Researcher: The target is an archaeal PIN domain protein: MPSGNTKFLLDTYAWIEYFRGSSKGEIVNDLIDSEIIYTSIISIAELSDKYYRENLSEEWQDRYRFIVSESYIIQLSMEIAQRSGTRKWKLREENEDIGLADAMIIETAIQKKLTLVSGDPHFENLDNLLFLK

The starting nanobody, numbered sequentially along its chain, is: QVQLVESGGGLVQVGGSLRLSCVVSGSVSRLKLVGWYRQAPGKRREMVADIIGRSNINYAGSVKGRFTISRDNAKKTSYLQMNNVKPEDTGVYYCRLYEFGDYWGQGTQVTVSS

Modelled complex:
């Protein structure tokens, strides 16, 4: 994979592993230190949901500010949104558990020409993926 | 793994100054999300100051203008400079590193006396 000009989209899984300090998160840590990092607005929503469910809202505010500080946030454009349903059903031809949020994040990576970073097994066979293993 | 050790606590007179240090060891290349918290007896632990990412620095209202947080990534150390201390600053001070994992130090006691 070419380096230096590669731009990465961290998905929700990647951020979770990073904040956990896991071995998979070490790869994310290196990327944050050395590369251009993007985050989908959808991952912000998913993380806020997770932290609220886990009764960790104060921690979420600090981590939210951190994500905004260390990455460029990509909004959900009309073009991404209107194609994401089709993306979901195409992806489900290989993995029936792929959800709409996953499809929105993947469509974001495709349209913005970003390398997706994830360890989600549903994504393992995607093109232009840095898989966290 | 990652360990945080605070130092520099002790007795300080009202209006005086004290500098706390938090040395981080283990598999950490840089301090990216580091904070200082304090806990007075019988009270909840509260945020005092933090550094979020490259340049976002925040302070609790009660210490703004008196305390300064900083970091030295070459030494993997965060500092809390406490100036013009007040009796309400008495407590155990903890550093926290939580961008990659979530780690706390054991704490260092600060006691402000008149």
């Amino acid at each position: 994979m070419p380096s230096g000009n590669t731009k990465f989209l961290l998905d929700t899984y990647a951020w979770i592993e990073y904040f956990r300090g896991s071995s998979k998160g070490e790869i994310v840590n290196d990327l944050i230190d050395s590369e251009i990092i993007y985050t989908s607005i959808i991952s912000i929503a998913e993380l806020s949901d997770k932290y609220y469910r886990e009764n960790l809202s104060e921690e979420w505010q600090d981590r939210y500010r951190f994500i905004v500080s260390e990455s460029y946030i990509i909004q959900l454009s009309m073009e991404i949104a209107q194609r994401s349903g089709t993306r979901k059903w195409k992806l489900r031809e290989e993995n029936e558990d792929i959800g709409l949020a996953d499809a929105m994040i993947i469509e974001t990576a495709i349209q913005k020409k970003l390398t997706l970073v994830s360890g989600d097994p549903h994504f393992e066979n995607l093109d232009n993926l840095l898989f966290l293993k | 793994q990652v360990q945080l050790v605070e130092s520099g606590g002790g007795l300080v007179q009202v209006g005086g100054s004290l500098r706390l240090s938090c040395v981080v060891s283990g598999s950490v290349s840089r301090l990216k999300l580091v904070g200082w918290y304090r806990q007075a007896p019988g009270k909840r632990r509260e945020m005092v100051a933090d550094i979020i990412g490259r340049s976002n620095i925040n302070y609790a209202g009660s210490v703004k203008g008196r305390f300064t947080i900083s970091r030295d990534n070459a030494k993997k150390t965060s500092y809390l400079q406490m100036n013009n201390v007040k009796p309400e600053d008495t407590g155990v001070y903890y550093c926290r590193l939580y961008e990659f994992g979530d780690y706390w130090g054991q704490g260092t006691q600060v006691t402000v006396s008149s």

Modeller: None of these binders has been made or tested; all structures and binding effects are predictions.

Researcher: The first design changes the binder's isoleucine 52 to tyrosine, in CDR2. Is binding preserved?

Modeller: Yes, predicted binding is essentially preserved. Ile52 lies against the target's Arg65 and Phe66, while the tyrosine lies against Arg65 and Ser69. One helical neighbour is traded for another, and the starting design remains the current lead.

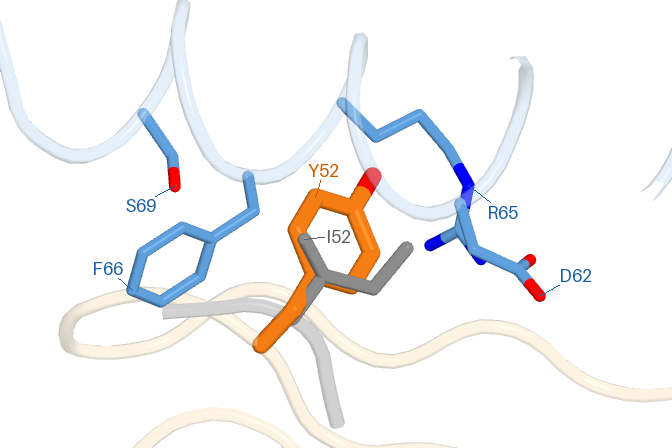
Isoleucine 52 to tyrosine near target Asp62, Arg65, Phe66 and Ser69, with the old side chain gray, the new one orange and target residues blue. Throughout, dashed lines are the polar contacts of just the one model drawn; the text counts only contacts that most of the models share.

Researcher: Does the binder hold more tightly with isoleucine 52 to tyrosine plus two CDR3 substitutions, tyrosine 98 to isoleucine and phenylalanine 100 to leucine?

Modeller: Yes, it is predicted to bind more tightly. Tyr98 hydrogen-bonds to the target's Asp62 and Arg63; Ile98 gives up those bonds and nestles against Phe19, Asp62 and Phe66, plausibly a better match for the two aromatic rings. Leu100 keeps the phenylalanine's contacts with target Tyr18, Gly21, Gly25, Glu26 and Asn29, and adds a backbone hydrogen bond to Tyr18. This comparison cannot divide the credit, and all three substitutions enter the current lead.

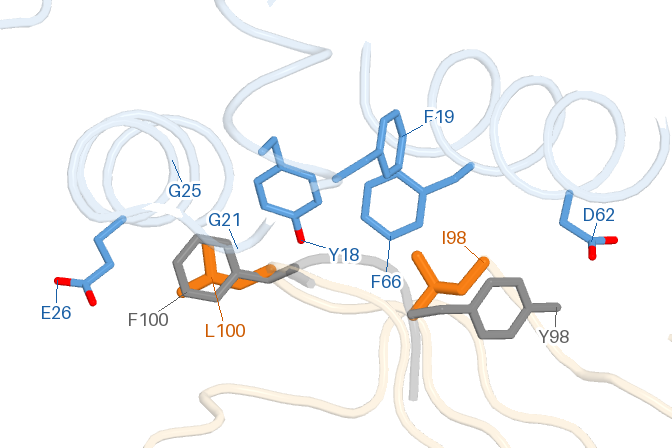
Phenylalanine 100 to leucine and tyrosine 98 to isoleucine, with target Tyr18, Phe19, Glu26, Asp62 and Phe66.

Researcher: With tyrosine 52 back to isoleucine, leucine 100 to glycine and glycine 101 to serine, is binding tightened or loosened?

Modeller: Greatly loosened, by the look of the prediction. No reliable bound arrangement emerges, so the new contacts are unknown. Glycine removes the side chain that covers the target's Tyr18 patch, and serine might disturb the backbone hydrogen bond from the binder's Gly101 to Tyr18. Neither is isolated as the cause, and the current lead stands.

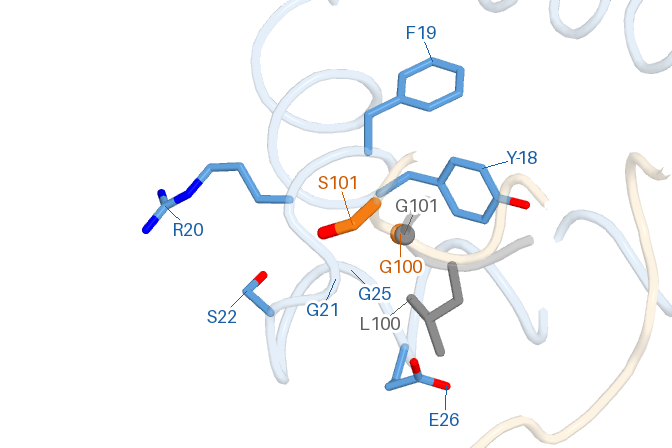
Leucine 100 to glycine and glycine 101 to serine, beside target Tyr18 through Ser22, Gly25 and Glu26.

Researcher: Is changing only isoleucine 98 back to tyrosine harmful or helpful?

Modeller: Very harmful to the modelled complex. Tyr98 still touches the target's Asp62 but lacks isoleucine's contacts with Phe19 and Phe66, and the binder's Leu100 loses its backbone bond to Tyr18. This isolates Ile98 as important to the current lead, which keeps it. A compact hydrophobic side chain probably lets the loop seat better than a long, polar-tipped ring does.

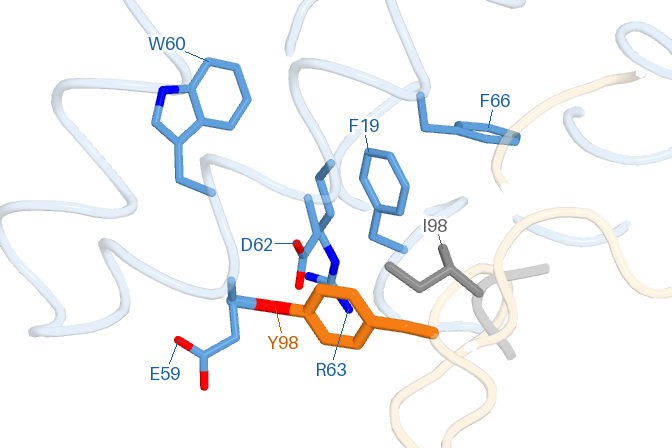
Isoleucine 98 to tyrosine, with target Phe19, Glu59, Trp60, Asp62, Arg63 and Phe66.

Researcher: Does binding survive arginine 30 to tyrosine and leucine 33 to lysine in CDR1, together with asparagine 58 to glutamate in CDR2?

Modeller: No, predicted binding falls sharply, and the binder has no dependable placement. In the current lead, Arg30 forms a salt bridge with the target's Glu70, Leu33 rests on Phe66, and Asn58 only grazes Arg65. Losing a charge pair or putting lysine against an aromatic patch could each be costly, but their effects cannot be separated. None is kept.

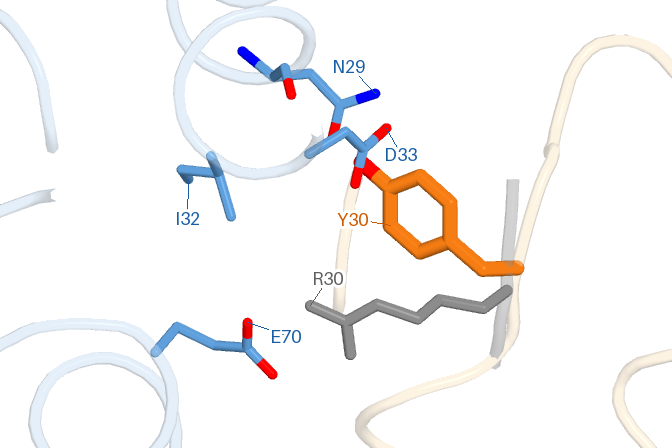
Arginine 30 to tyrosine, laid onto the earlier design's pose, with target Asn29, Ile32, Asp33 and Glu70.

Researcher: Does the design with glutamate 99 to glycine, in CDR3, bind more tightly than the current lead?

Modeller: Yes, computed binding is tighter. Glu99 sits near the target's Asp33, negative beside negative, whereas glycine just skims Tyr18, Phe19 and Phe66. Relief of that repulsion is a likely reason, perhaps helped by a more flexible backbone. The gain comes even though the binder's Ile98 loses its packing against Phe19 and Phe66, so those contacts cannot be the whole explanation for isoleucine's value. Gly99 joins the current lead.

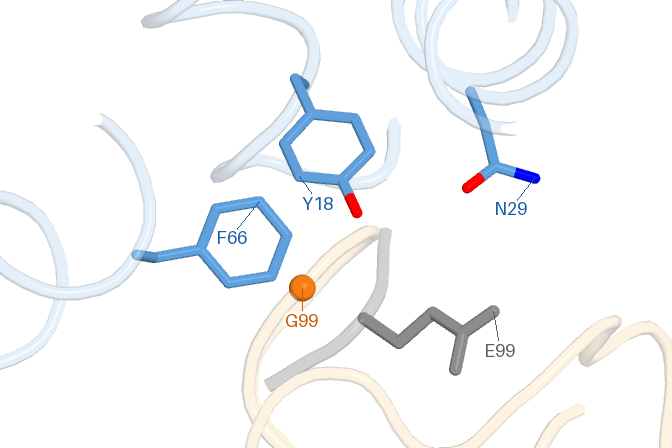
Glutamate 99 to glycine, with target Tyr18, Asn29 and Phe66.

Researcher: Does serine 29 to threonine, in CDR1, tighten or loosen binding?

Modeller: Seemingly neither, in the prediction. Both side chains offer a hydroxyl that hydrogen-bonds to the target's Asp33, and threonine's extra methyl group finds no new partner. The current lead keeps Ser29.

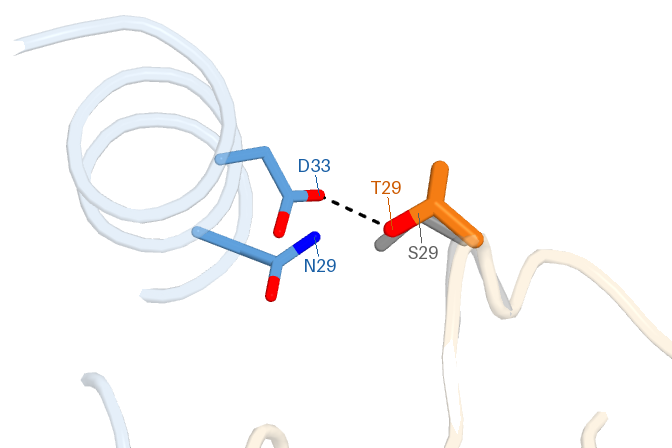
Serine 29 to threonine, with target Asn29 and Asp33.

Researcher: Is glycine 101 to asparagine harmful or helpful to the complex?

Modeller: Roughly neutral, as modelled. Gly101 makes a backbone hydrogen bond with the target's Tyr18, while asparagine only brushes Phe19, Arg20 and Gly21. The binder's Leu100 gains a backbone bond with Gly21, and its Lys32 loses a hydrogen bond to target Asn29. These changes may offset one another. Gly101 stays.

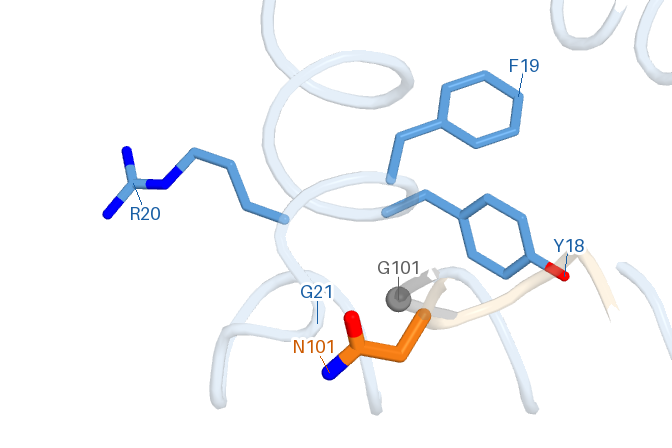
Glycine 101 to asparagine, with target Tyr18, Phe19, Arg20 and Gly21.

Researcher: Is binding preserved with leucine 100 to glutamate?

Modeller: No, it is predicted to be much reduced. Glutamate keeps the backbone bond to the target's Tyr18 and even hydrogen-bonds to the backbone of Glu26, but it no longer packs against Tyr18, Gly21 or Gly25. It also brings a negative charge next to Glu26. Lost hydrophobic cover and repulsion probably outweigh the extra bond, and Leu100 stays.

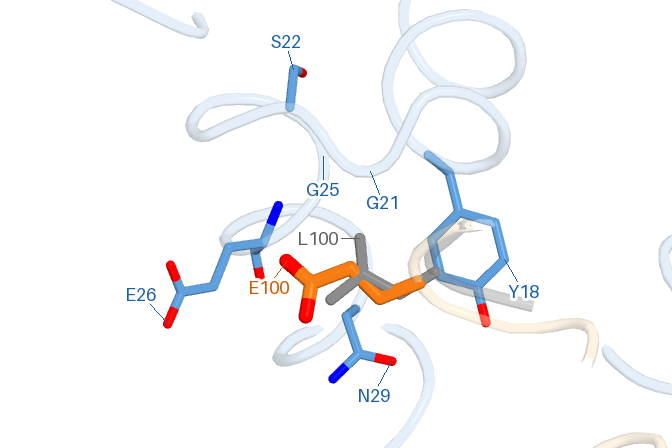
Leucine 100 to glutamate, with target Tyr18, Gly21, Ser22, Gly25, Glu26 and Asn29.

Researcher: Take leucine 33 to tyrosine, aspartate 50 to glutamate in CDR2, and glycine 99 to leucine. Does that design bind more tightly?

Modeller: No, predicted binding is far weaker, with no trustworthy docked structure. In the current lead, Leu33 touches the target's Asp62 and Phe66, Asp50 pairs with Arg65 while lying near Asp62, and Gly99 sits lightly beside Phe66. All three replacements are larger, so crowding around this helix is conceivable, but no single one can be blamed. All are dropped.

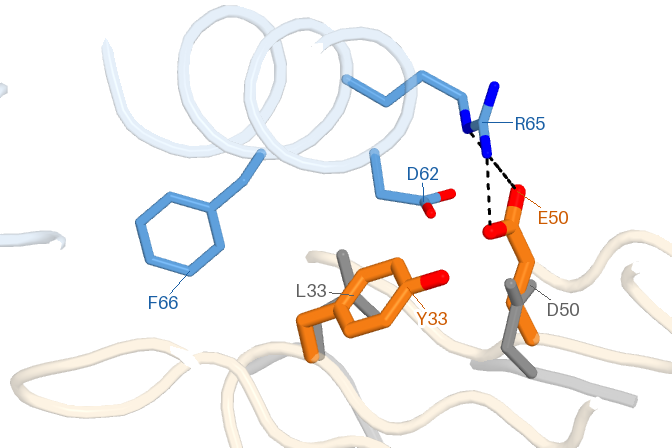
Leucine 33 to tyrosine and aspartate 50 to glutamate, with target Asp62, Arg65 and Phe66.

Researcher: With leucine 100 to asparagine, is binding tightened or loosened?

Modeller: Much loosened, going by the prediction. Asparagine is close to leucine in size and keeps most of its contacts, losing the target's Gly25. Elsewhere, new hydrogen bonds form, while the binder's Arg96 comes near the similarly charged target Arg63. Since a neutral amide fares badly as well as glutamate, the patch seems to need a nonpolar side chain. The current lead is unchanged.

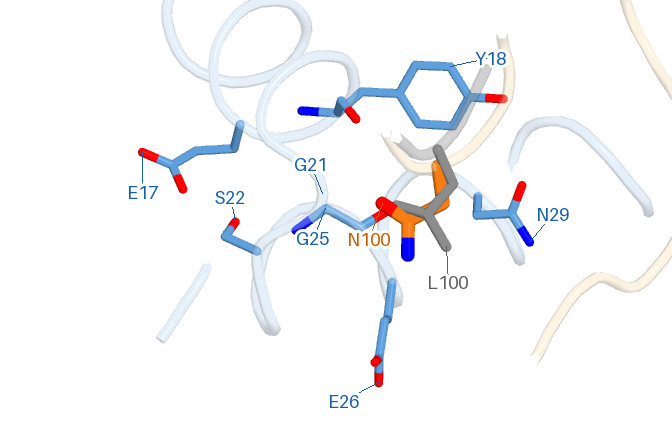
Leucine 100 to asparagine, with target Tyr18, Gly21, Gly25, Glu26 and Asn29.

Researcher: Does lysine 32 to histidine, in CDR1, harm or help?

Modeller: It harms the predicted complex. Lys32 forms a salt bridge with the target's Asp33, hydrogen-bonds to Asn29 and lies along Ile32 and Phe66. Histidine keeps that packing, adds contact with Tyr18 and hydrogen-bonds to Tyr18 and Asp33, but the salt bridge and the Asn29 bond disappear. A mostly neutral ring is probably a poorer partner for Asp33 than a full positive charge. Lys32 is retained.

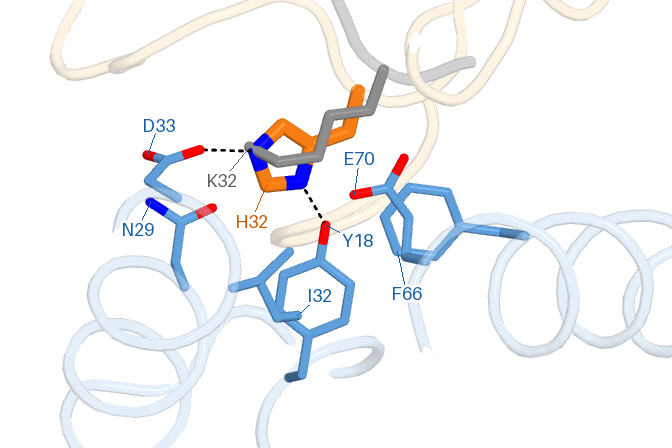
Lysine 32 to histidine, with target Tyr18, Asn29, Ile32, Asp33, Phe66 and Glu70.

Researcher: Is binding preserved with aspartate 50 to isoleucine, leucine 100 to isoleucine and aspartate 102 to valine, in CDR3?

Modeller: No, computed binding is reduced. Ile50 escapes the repulsion from the target's Asp62 but forfeits the salt bridge to Arg65. Ile100 loses contact with Gly21, and position 102 makes little contact as either residue. The binder's Lys32 also loses its bond to target Asn29. Any of these losses might contribute, and the current lead takes none of the substitutions.

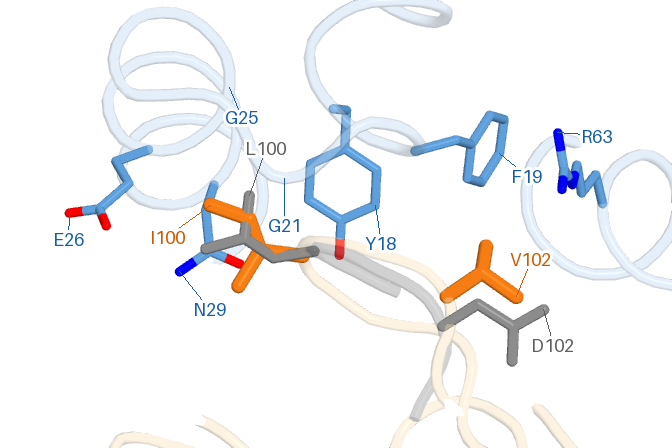
Leucine 100 to isoleucine and aspartate 102 to valine, with target Tyr18, Phe19, Gly21, Glu26 and Arg63.

Researcher: Does tyrosine 52 to tryptophan give tighter binding than the current lead?

Modeller: No, binding is predicted to be weaker. Both rings lie against the target's Arg65 and Ser69, so the local contacts do not explain it. The binder's Lys32 loses its hydrogen bond to target Asn29, but that also happens in the neutral Asn101 design. Tyr52 stays.

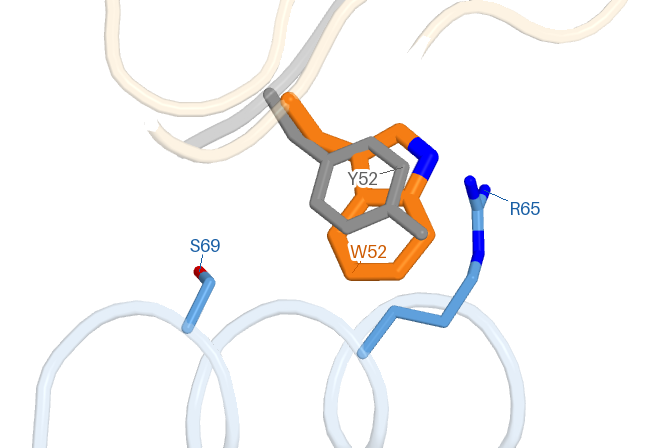
Tyrosine 52 to tryptophan, with target Arg65 and Ser69.

Researcher: Is binding tightened or loosened by leucine 33 to phenylalanine?

Modeller: Tightened, by the look of the model. Phenylalanine keeps leucine's contacts with the target's Asp62 and Phe66 and also reaches Arg65. Its broad, nonpolar ring plausibly covers more of this helix face. The similar tyrosine appears only alongside other substitutions, so that design does not show whether a hydroxyl is tolerated here. Phe33 enters the current lead.

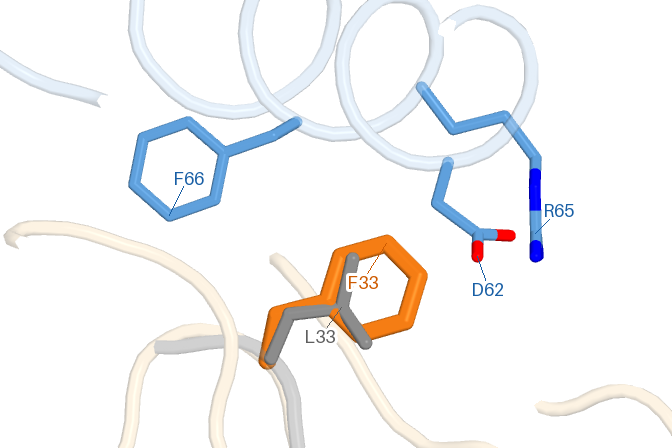
Leucine 33 to phenylalanine, with target Asp62, Arg65 and Phe66.

Researcher: Is arginine 96 to tyrosine, in CDR3, harmful or helpful?

Modeller: Neither; the predicted effect is about neutral. Arginine's salt bridge to the target's Asp62 gives way to a glancing contact. Meanwhile, the binder's Arg44 pairs with target Glu58, its Ile98 regains Phe19, and its Arg30 loses a salt bridge to Asp33. The gains may balance the losses, and Arg96 stays.

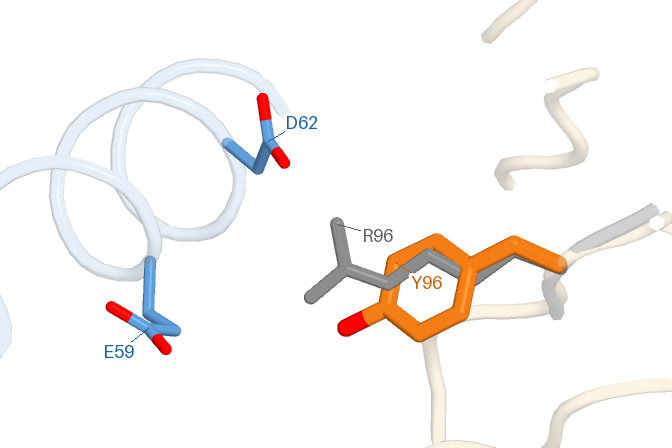
Arginine 96 to tyrosine, with target Glu59 and Asp62.

Researcher: Which design is best overall?

Modeller: The current lead, with Phe33, Tyr52, Ile98, Gly99 and Leu100. It is predicted to bind far better than the start, with a confidently modelled interface. Its sequence is: QVQLVESGGGLVQVGGSLRLSCVVSGSVSRLKFVGWYRQAPGKRREMVADIYGRSNINYAGSVKGRFTISRDNAKKTSYLQMNNVKPEDTGVYYCRLIGLGDYWGQGTQVTVSS

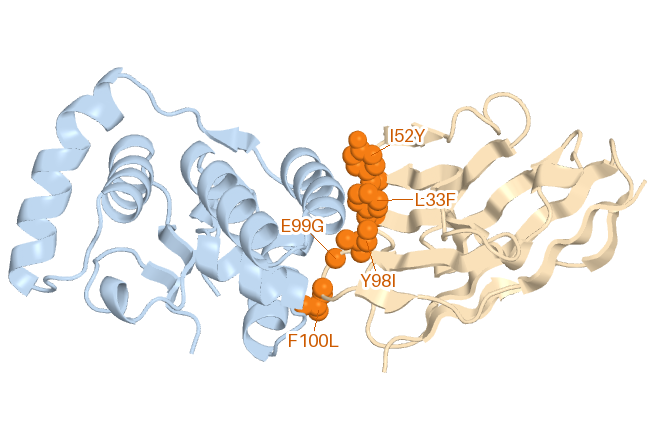
The whole final complex, with the target pale blue, the binder pale orange and side chains that differ from the start as orange spheres.

Researcher: What does this target want from a binder?

Modeller: The predictions favor well-fitted hydrophobic side chains flanked by complementary charges. On the binder, that means leucine at 100 over the target's Tyr18 patch, isoleucine at 98 beside Asp62, and phenylalanine at 33 against Arg65 and Phe66. Glycine is preferred to glutamate at 99, and lysine at 32 suits the target's Asp33.

The best design also pairs its Arg30 with target Asp33 and Glu70, and its Asp50 with Arg65, though neither position is varied alone. There is latitude for serine or threonine at 29, isoleucine or tyrosine at 52, arginine or tyrosine at 96, and glycine or asparagine at 101.

The predictions argue against polar or acidic side chains at 100, tyrosine at 98, histidine at 32 and tryptophan at 52. They favor keeping the hydrophobic cover and the Lys32 charge pair over trading either for extra hydrogen bonds.